Engineer: The target is a predicted HicB-family nuclease of the RNase H fold from Alphaproteobacteria.

Target sequence: MVTAYYPAIVERAGAGYSVFFPDLPGCTSAGATLQEAARAAEAALNGHLISIVEAGEALPDPSEMDDLERDPEIDEVARILVRGEYPGRSVDINVTTEE

Starting nanobody, numbered sequentially: QVQLVESGGGLVQAEGSLRLSCLVSGDVSSNAIMGWYRQAPGKQREFVARIYAGGYQRYADSVRGRFTISKDNSKKTLYLQMGSLQPEDTAVYYCRLVSGNEYWGQGTQVTVSS

Folding the sequences together gives this model.
Amino acid sequence: MVTAYYPAIVERAGAGYSVFFPDLPGCTSAGATLQEAARAAEAALNGHLISIVEAGEALPDPSEMDDLERDPEIDEVARILVRGEYPGRSVDINVTTEE
Amino acid sequence: QVQLVESGGGLVQAEGSLRLSCLVSGDVSSNAIMGWYRQAPGKQREFVARIYAGGYQRYADSVRGRFTISKDNSKKTLYLQMGSLQPEDTAVYYCRLVSGNEYWGQGTQVTVSS
Repeated sequence: MVTAYYPAIVERAGAGYSVFFPDLPGCTSAGATLQEAARAAEAALNGHLISIVEAGEALPDPSEMDDLERDPEIDEVARILVRGEYPGRSVDINVTTEE
Repeated sequence: QVQLVESGGGLVQAEGSLRLSCLVSGDVSSNAIMGWYRQAPGKQREFVARIYAGGYQRYADSVRGRFTISKDNSKKTLYLQMGSLQPEDTAVYYCRLVSGNEYWGQGTQVTVSS
């Protein structure tokens, strides 16, 4: 397994929280508490990274946390670095199966 | 000094399509957040779509599946592809850019007839 860290923005969404990754189109999660939203964000990131790798695509470079713009229309409550894990083995040799 | 100029608005029949463009001029960070908003007569301006520099996109529920936001960094242009247009989509559409400060265009009118 290979690891990568991506910044995520946590926003208030109704009675709970929403999390999205500025560098990863379509990668979001939610939770009723911050801890639940953060755990869900980890699962969402892992699935998204695995999909990119299995498609044979390059992973996007993570933004630096300090370079992310703040949009005052987003009720941002936190910025977090989320650890992602994915199988990092090449699929180009002799039809090797990855996990 | 940053300027935003919208174009592509007009009159279209229901179920039609339009593509709005927003040309960005001036010295703008590649990290800018960009988006589209709209204001119908007698209503408050509402969020339509937003795109982050890294490609994350968000849409208002009322347009999800029908509208697509995109950008071309080489042309400094933000787009809104609008499909399946309905009369309730009639509004002035505004381009918005956030890069330290918030910038707005003058707007382009979209009118959807039934």

Analyst: Every structure here is modeled, and every binding effect is predicted rather than measured.

Engineer: What does Ala32Pro/Tyr56Val/Val98Ile do to the nanobody?

Analyst: Tyr56 in CDR2 rests against target Phe20, Pro22 and Thr28, with a backbone hydrogen bond to Pro22. Ala32 and Val98 only graze the target. The mutant is predicted to be strongly deleterious. No reliable pose emerges, and the substitutions' effects cannot be separated here.

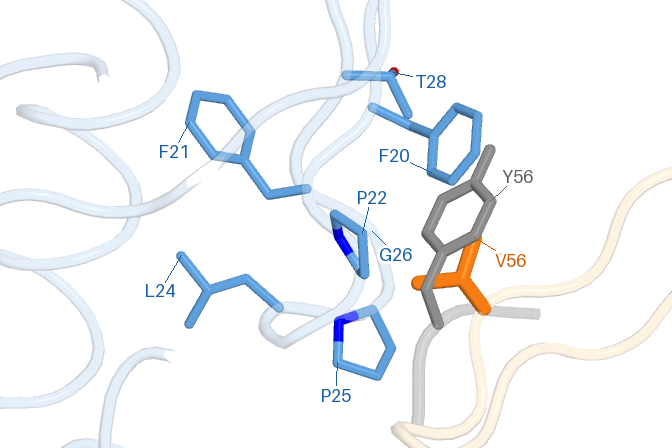
Tyr56Val near target Phe20, Pro22 and Thr28, with the old side chain gray, the new orange and the target blue. The close-ups each come from a single predicted structure, whose polar contacts are dashed; the description keeps to bonds found in a majority of the models.

Engineer: And Ser30Lys, in CDR1?

Analyst: Ser30 has no lasting target contact. The substitution is predicted to be beneficial, making this mutant the incumbent. Lysine finds no steady partner either, so contacts don't explain the gain.

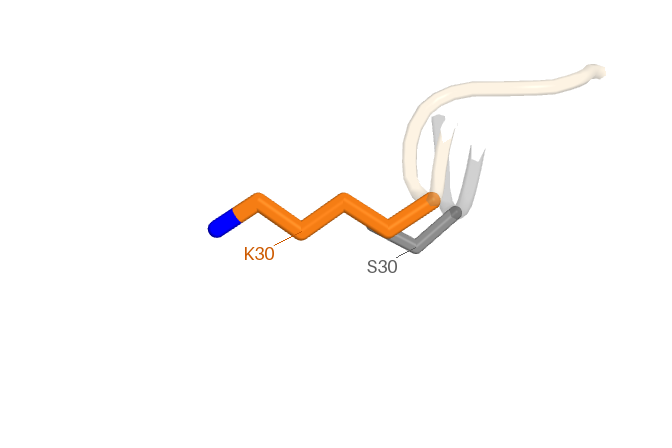
Ser30Lys, with no target residue close enough to show.

Engineer: What about Arg96Leu?

Analyst: Arg96 in CDR3 forms salt bridges with target Asp71 and Glu73. Leucine is predicted to destabilize the complex greatly. There is no dependable pose, probably because those acids lose a positive partner.

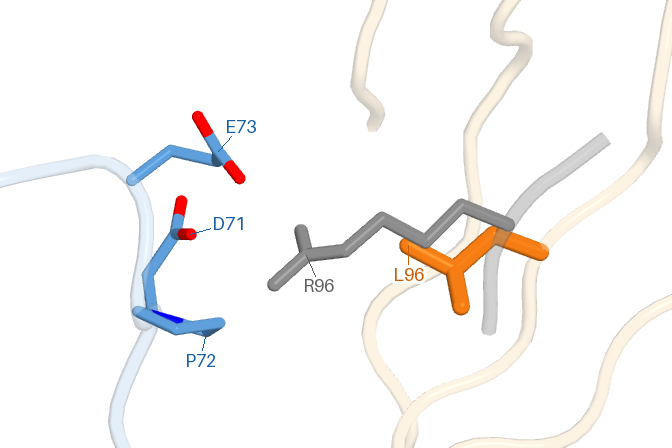
Arg96Leu near target Asp71 and Glu73.

Engineer: How does Val98Ile fare alone?

Analyst: Val98 in CDR3 skims target Glu69, Arg70 and Asp71. The predicted effect is neutral, so valine stays. The larger isoleucine reaches Asp71, apparently to little advantage.

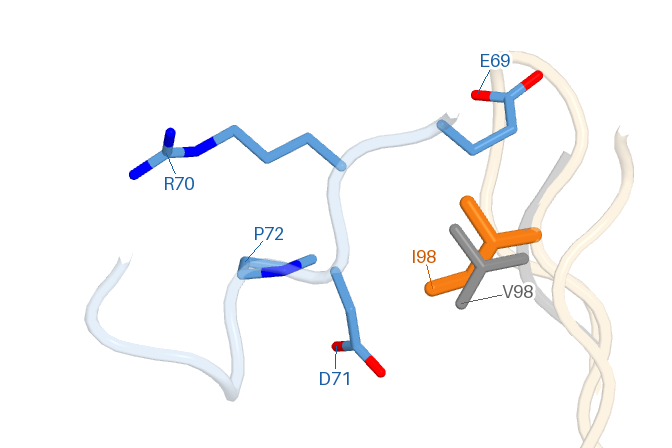
Val98Ile beside target Glu69 through Pro72.

Engineer: Arg96Thr replaces the arginine paired with target Asp71 and Glu73. What follows?

Analyst: It is predicted to be harmful. Threonine makes no steady contact, and binder Arg50 loses its own bridge to Glu73. New contacts elsewhere seem unable to make up for the missing charge.

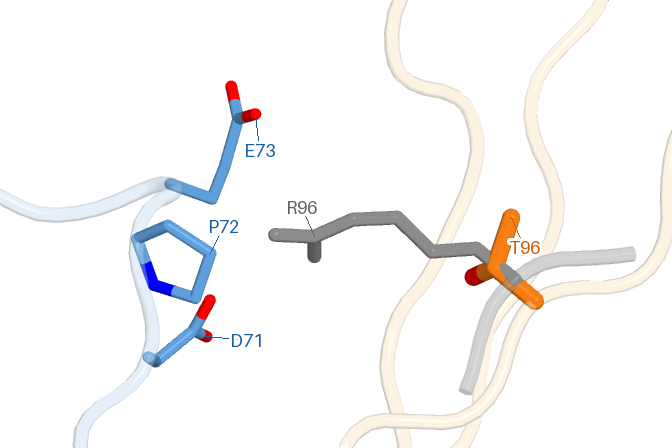
Arg96Thr near target Asp71 and Glu73.

Engineer: And Tyr56Val by itself?

Analyst: The incumbent's tyrosine covers target Phe20, Phe21, Pro22 and Thr28. Valine is predicted to be very harmful. No convincing pose remains, suggesting that this incumbent depends on the broad ring.

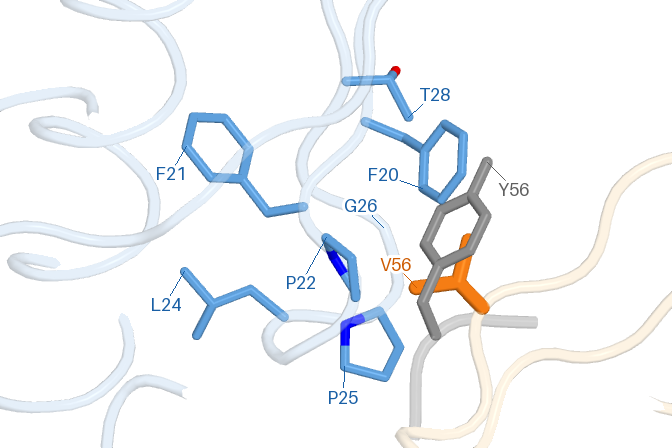
Tyr56Val near target Phe20, Phe21, Pro22 and Thr28.

Engineer: What if Tyr56Asn puts a polar group on that patch?

Analyst: A strongly deleterious effect is predicted. The binder again lacks a reliable pose; a small amide probably cannot reproduce the ring's packing.

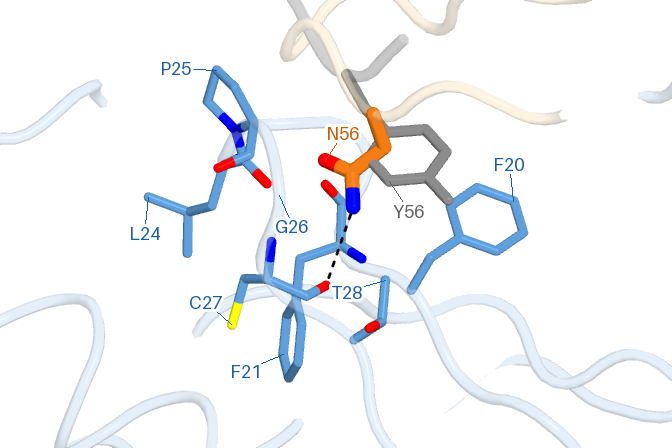
Tyr56Asn near target Phe20, Pro25 and Thr28.

Engineer: What about Tyr52Lys/Tyr56Glu/Arg58Pro?

Analyst: All three original residues touch target Phe20. Both tyrosines also meet Pro22, and Arg58 pairs with target Glu11. The combination is predicted to destabilize the complex severely. The pose shifts: Lys52 takes over the Glu11 bridge, while Glu56 and Pro58 disengage. Charged replacements may suit this largely nonpolar patch poorly, and proline may distort the backbone.

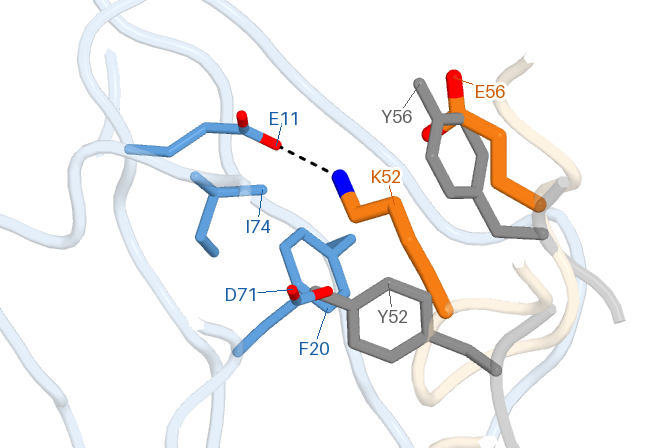
Tyr56Glu and Tyr52Lys near target Glu11 and Phe20, with the old binder overlaid on the new pose.

Engineer: And Ser99His?

Analyst: Ser99 in CDR3 brushes target Glu69. Histidine is predicted to be deleterious. It hydrogen bonds to Glu69, but binder Asn31 loses contact with target Asp67, so the new bond may cost more than it returns.

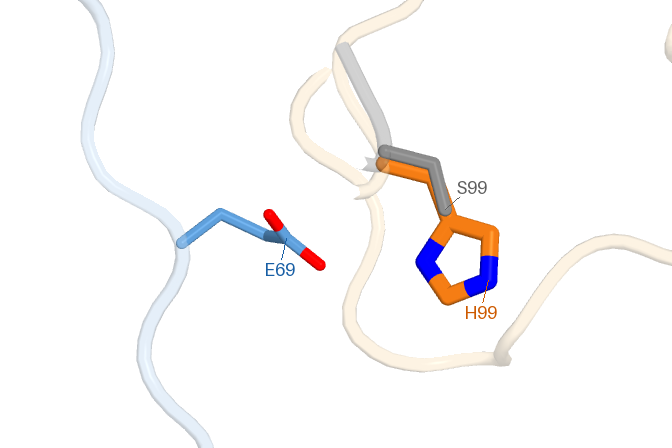
Ser99His beside target Glu69.

Engineer: How about Arg50His/Val98Ile/Gly100Ala?

Analyst: Arg50 in CDR2 bridges target Asp71 and Glu73 and touches Ile74. Val98 makes glancing contacts, and Gly100's backbone hydrogen bonds to target Glu69. This mutant is predicted to stabilize the complex and becomes the incumbent.

His50 and binder Tyr52 now hydrogen bond to Asp71, His50 and framework Phe47 lie against Glu73, and Ile98 meets target Pro72. Ala100 only grazes Glu69, and binder Arg96 keeps just its Glu73 bridge. Binder Glu102 no longer crowds Glu73 with like charge. Better packing and less repulsion may outweigh the lost bridges, though no single substitution can take the credit.

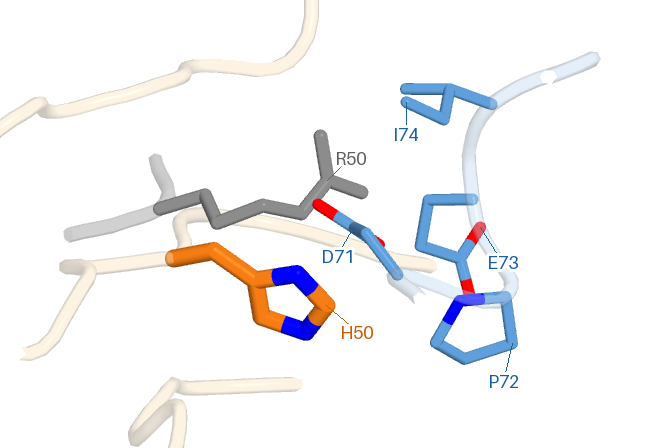
Arg50His near target Asp71, Glu73 and Ile74.

Engineer: From there, what does Ile33Leu/Tyr52Arg/Gly54Thr do?

Analyst: Ile33 contacts target Glu69 and Asp71, Tyr52 contacts target Phe20, Pro22 and Asp71, and Gly54 skims the Pro22 loop. The set is predicted to be harmful. Leu33 keeps the same partners, while Arg52 and Thr54 hydrogen bond to the target backbone at Glu69 and Pro22, respectively. Losing Tyr52's contacts and binder Tyr56's backbone bond may outweigh those gains.

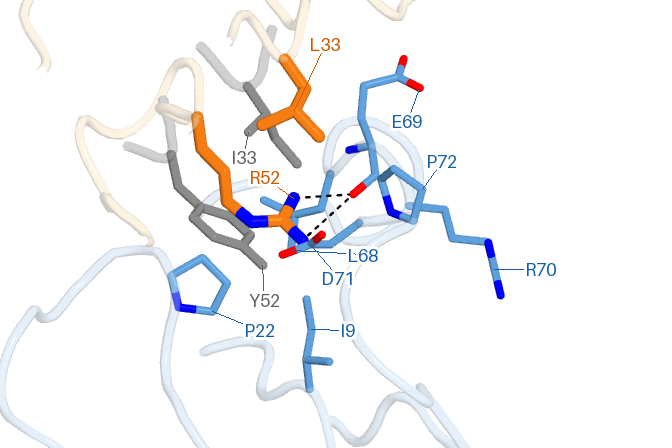
Tyr52Arg and Ile33Leu near target Pro22, Glu69 and Asp71.

Engineer: And Tyr56Val on this incumbent?

Analyst: Tyr56 still lies against target Phe20, Pro22 and Thr28, with its backbone bond to Pro22. Here valine is predicted to be beneficial, and it is carried forward. It loses that bond but fits against target Phe20, Pro22 and Pro25. Since the same substitution was very harmful before Arg50His/Val98Ile/Gly100Ala, the reworked contacts plausibly hold the binder well enough for a compact hydrophobic group to serve.

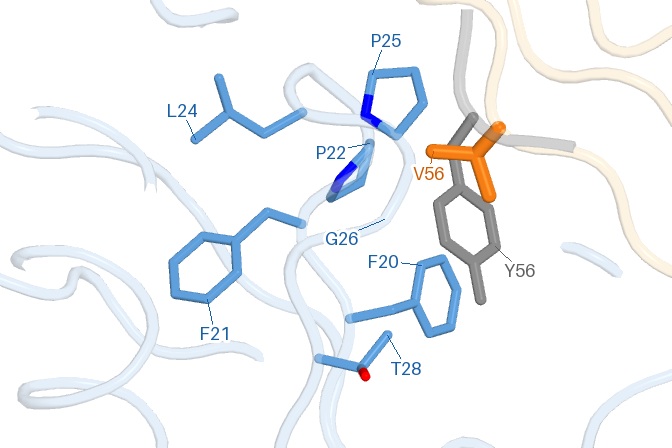
Tyr56Val near target Phe20, Pro22 and Pro25.

Engineer: What about Val28Ile?

Analyst: Val28 in CDR1 has no steady target partner. The substitution is predicted to be harmless but brings no gain and is not kept. Isoleucine also stays out of contact.

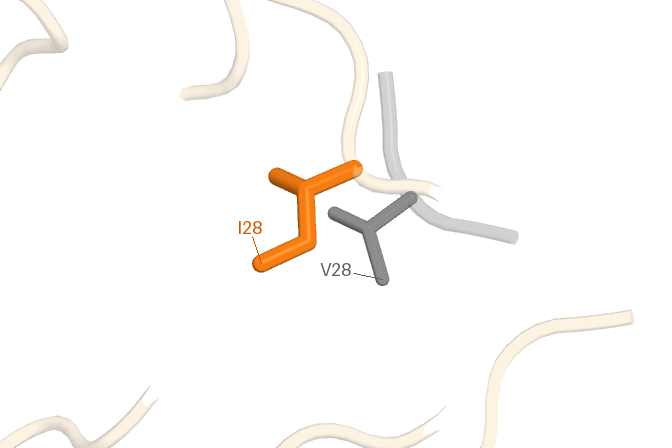
Val28Ile, with no target residue close enough to show.

Engineer: How does Arg96Leu fare now that the arginine bridges only target Glu73?

Analyst: It is again predicted to be strongly deleterious. Leucine finds no partner, and framework Tyr37 loses its packing against Glu73. That remaining bridge appears important.

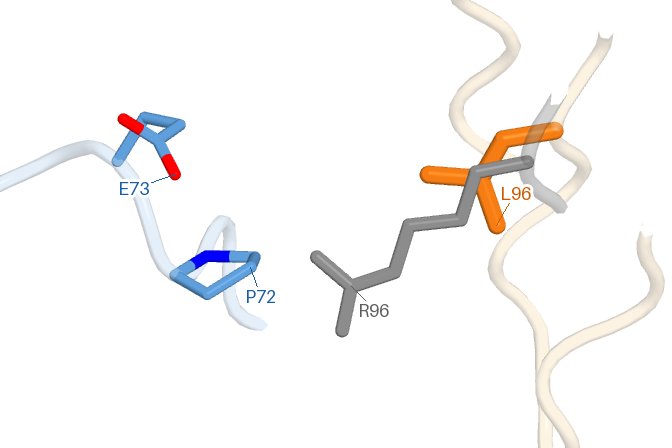
Arg96Leu near target Pro72 and Glu73.

Engineer: And Ile33Val/Tyr52Arg/Ile98Met?

Analyst: Ile33 meets target Glu69 and Asp71, Tyr52 spans target Phe20 and Asp71, and Ile98 rests on target Pro72. The prediction is a greatly destabilized complex. With no credible pose, the cause is uncertain, although every mutant replacing Tyr52 so far has fared poorly.

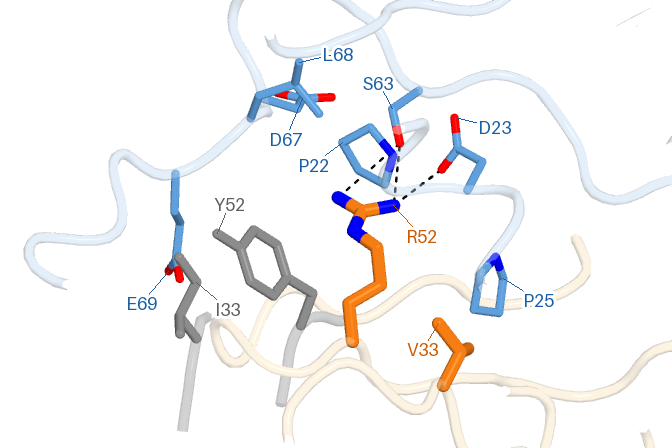
Tyr52Arg and Ile33Val near target Pro22, Asp67 and Glu69.

Engineer: What does Tyr52His/Gly54Arg/Val56Tyr do?

Analyst: Tyr52 holds target Phe20 and Asp71, Gly54 grazes target Pro22, Asp23 and Pro25, and Val56 covers the Phe20 patch. Together the substitutions are predicted to be very harmful. No trustworthy pose appears. Arginine might crowd the loop, or histidine might fall short of Asp71, but neither effect is isolated.

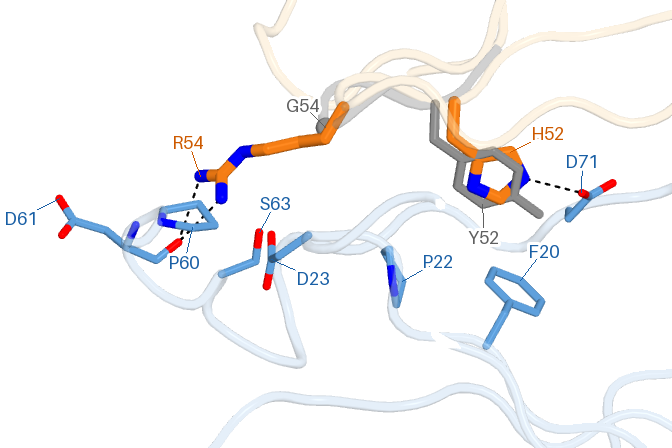
Gly54Arg and Tyr52His near target Phe20, Pro22, Asp23 and Asp71.

Engineer: And Ala32Pro alone?

Analyst: Ala32 in CDR1 lightly touches target Glu69. Proline is predicted to be neutral, so the incumbent stands. Its contact is equally slight, and new hydrogen bonds from binder Ser29 and Asn31 to target Glu69 and Ser63 bring no evident benefit.

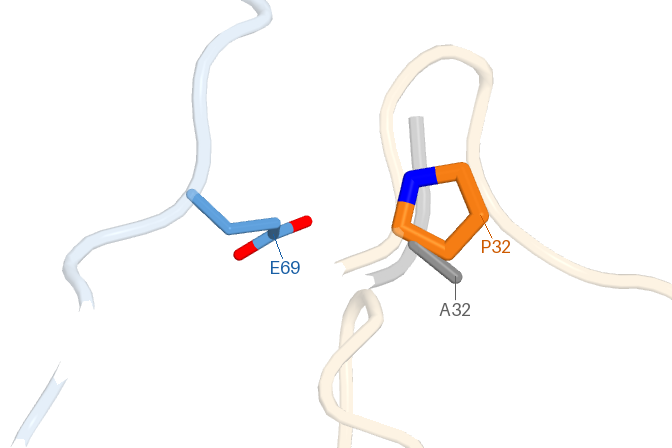
Ala32Pro beside target Glu69.

Engineer: Which design is best overall?

Analyst: The one carrying Ser30Lys/Arg50His/Tyr56Val/Val98Ile/Gly100Ala. It is predicted to be far better than the start, with a confidently modeled interface.

Its sequence is: QVQLVESGGGLVQAEGSLRLSCLVSGDVSKNAIMGWYRQAPGKQREFVAHIYAGGVQRYADSVRGRFTISKDNSKKTLYLQMGSLQPEDTAVYYCRLISANEYWGQGTQVTVSS

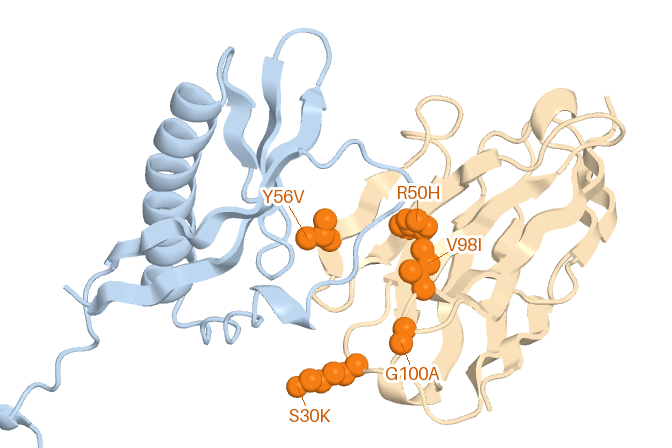
The final complex, with the target pale blue, the binder pale orange and the substituted side chains as orange spheres.

Engineer: What does this target want from a binder?

Analyst: The predictions favor engaging both its acidic loop, around Asp71 and Glu73, and its nonpolar patch of Phe20, Pro22 and Pro25. At the loop, the clearest preference is for the binder's long, positive Arg96. The hydrogen-bonding rings of Tyr37 and His50 support it, as does hydrophobic packing from Ile33, Phe47 and Ile98. Binder Tyr52 links the two regions, and Arg58 pairs with target Glu11, though neither was substituted alone. At binder position 56, the patch favors a hydrophobic surface: tyrosine originally, and valine only once the loop contacts are reworked. Lys30 is favored without a clear structural reason.

The predictions argue against removing Arg96, putting a small polar group at 56, or replacing Tyr52 along with its neighbors. They also caution against assuming that an extra hydrogen bond helps, or that a substitution behaves alike in every background.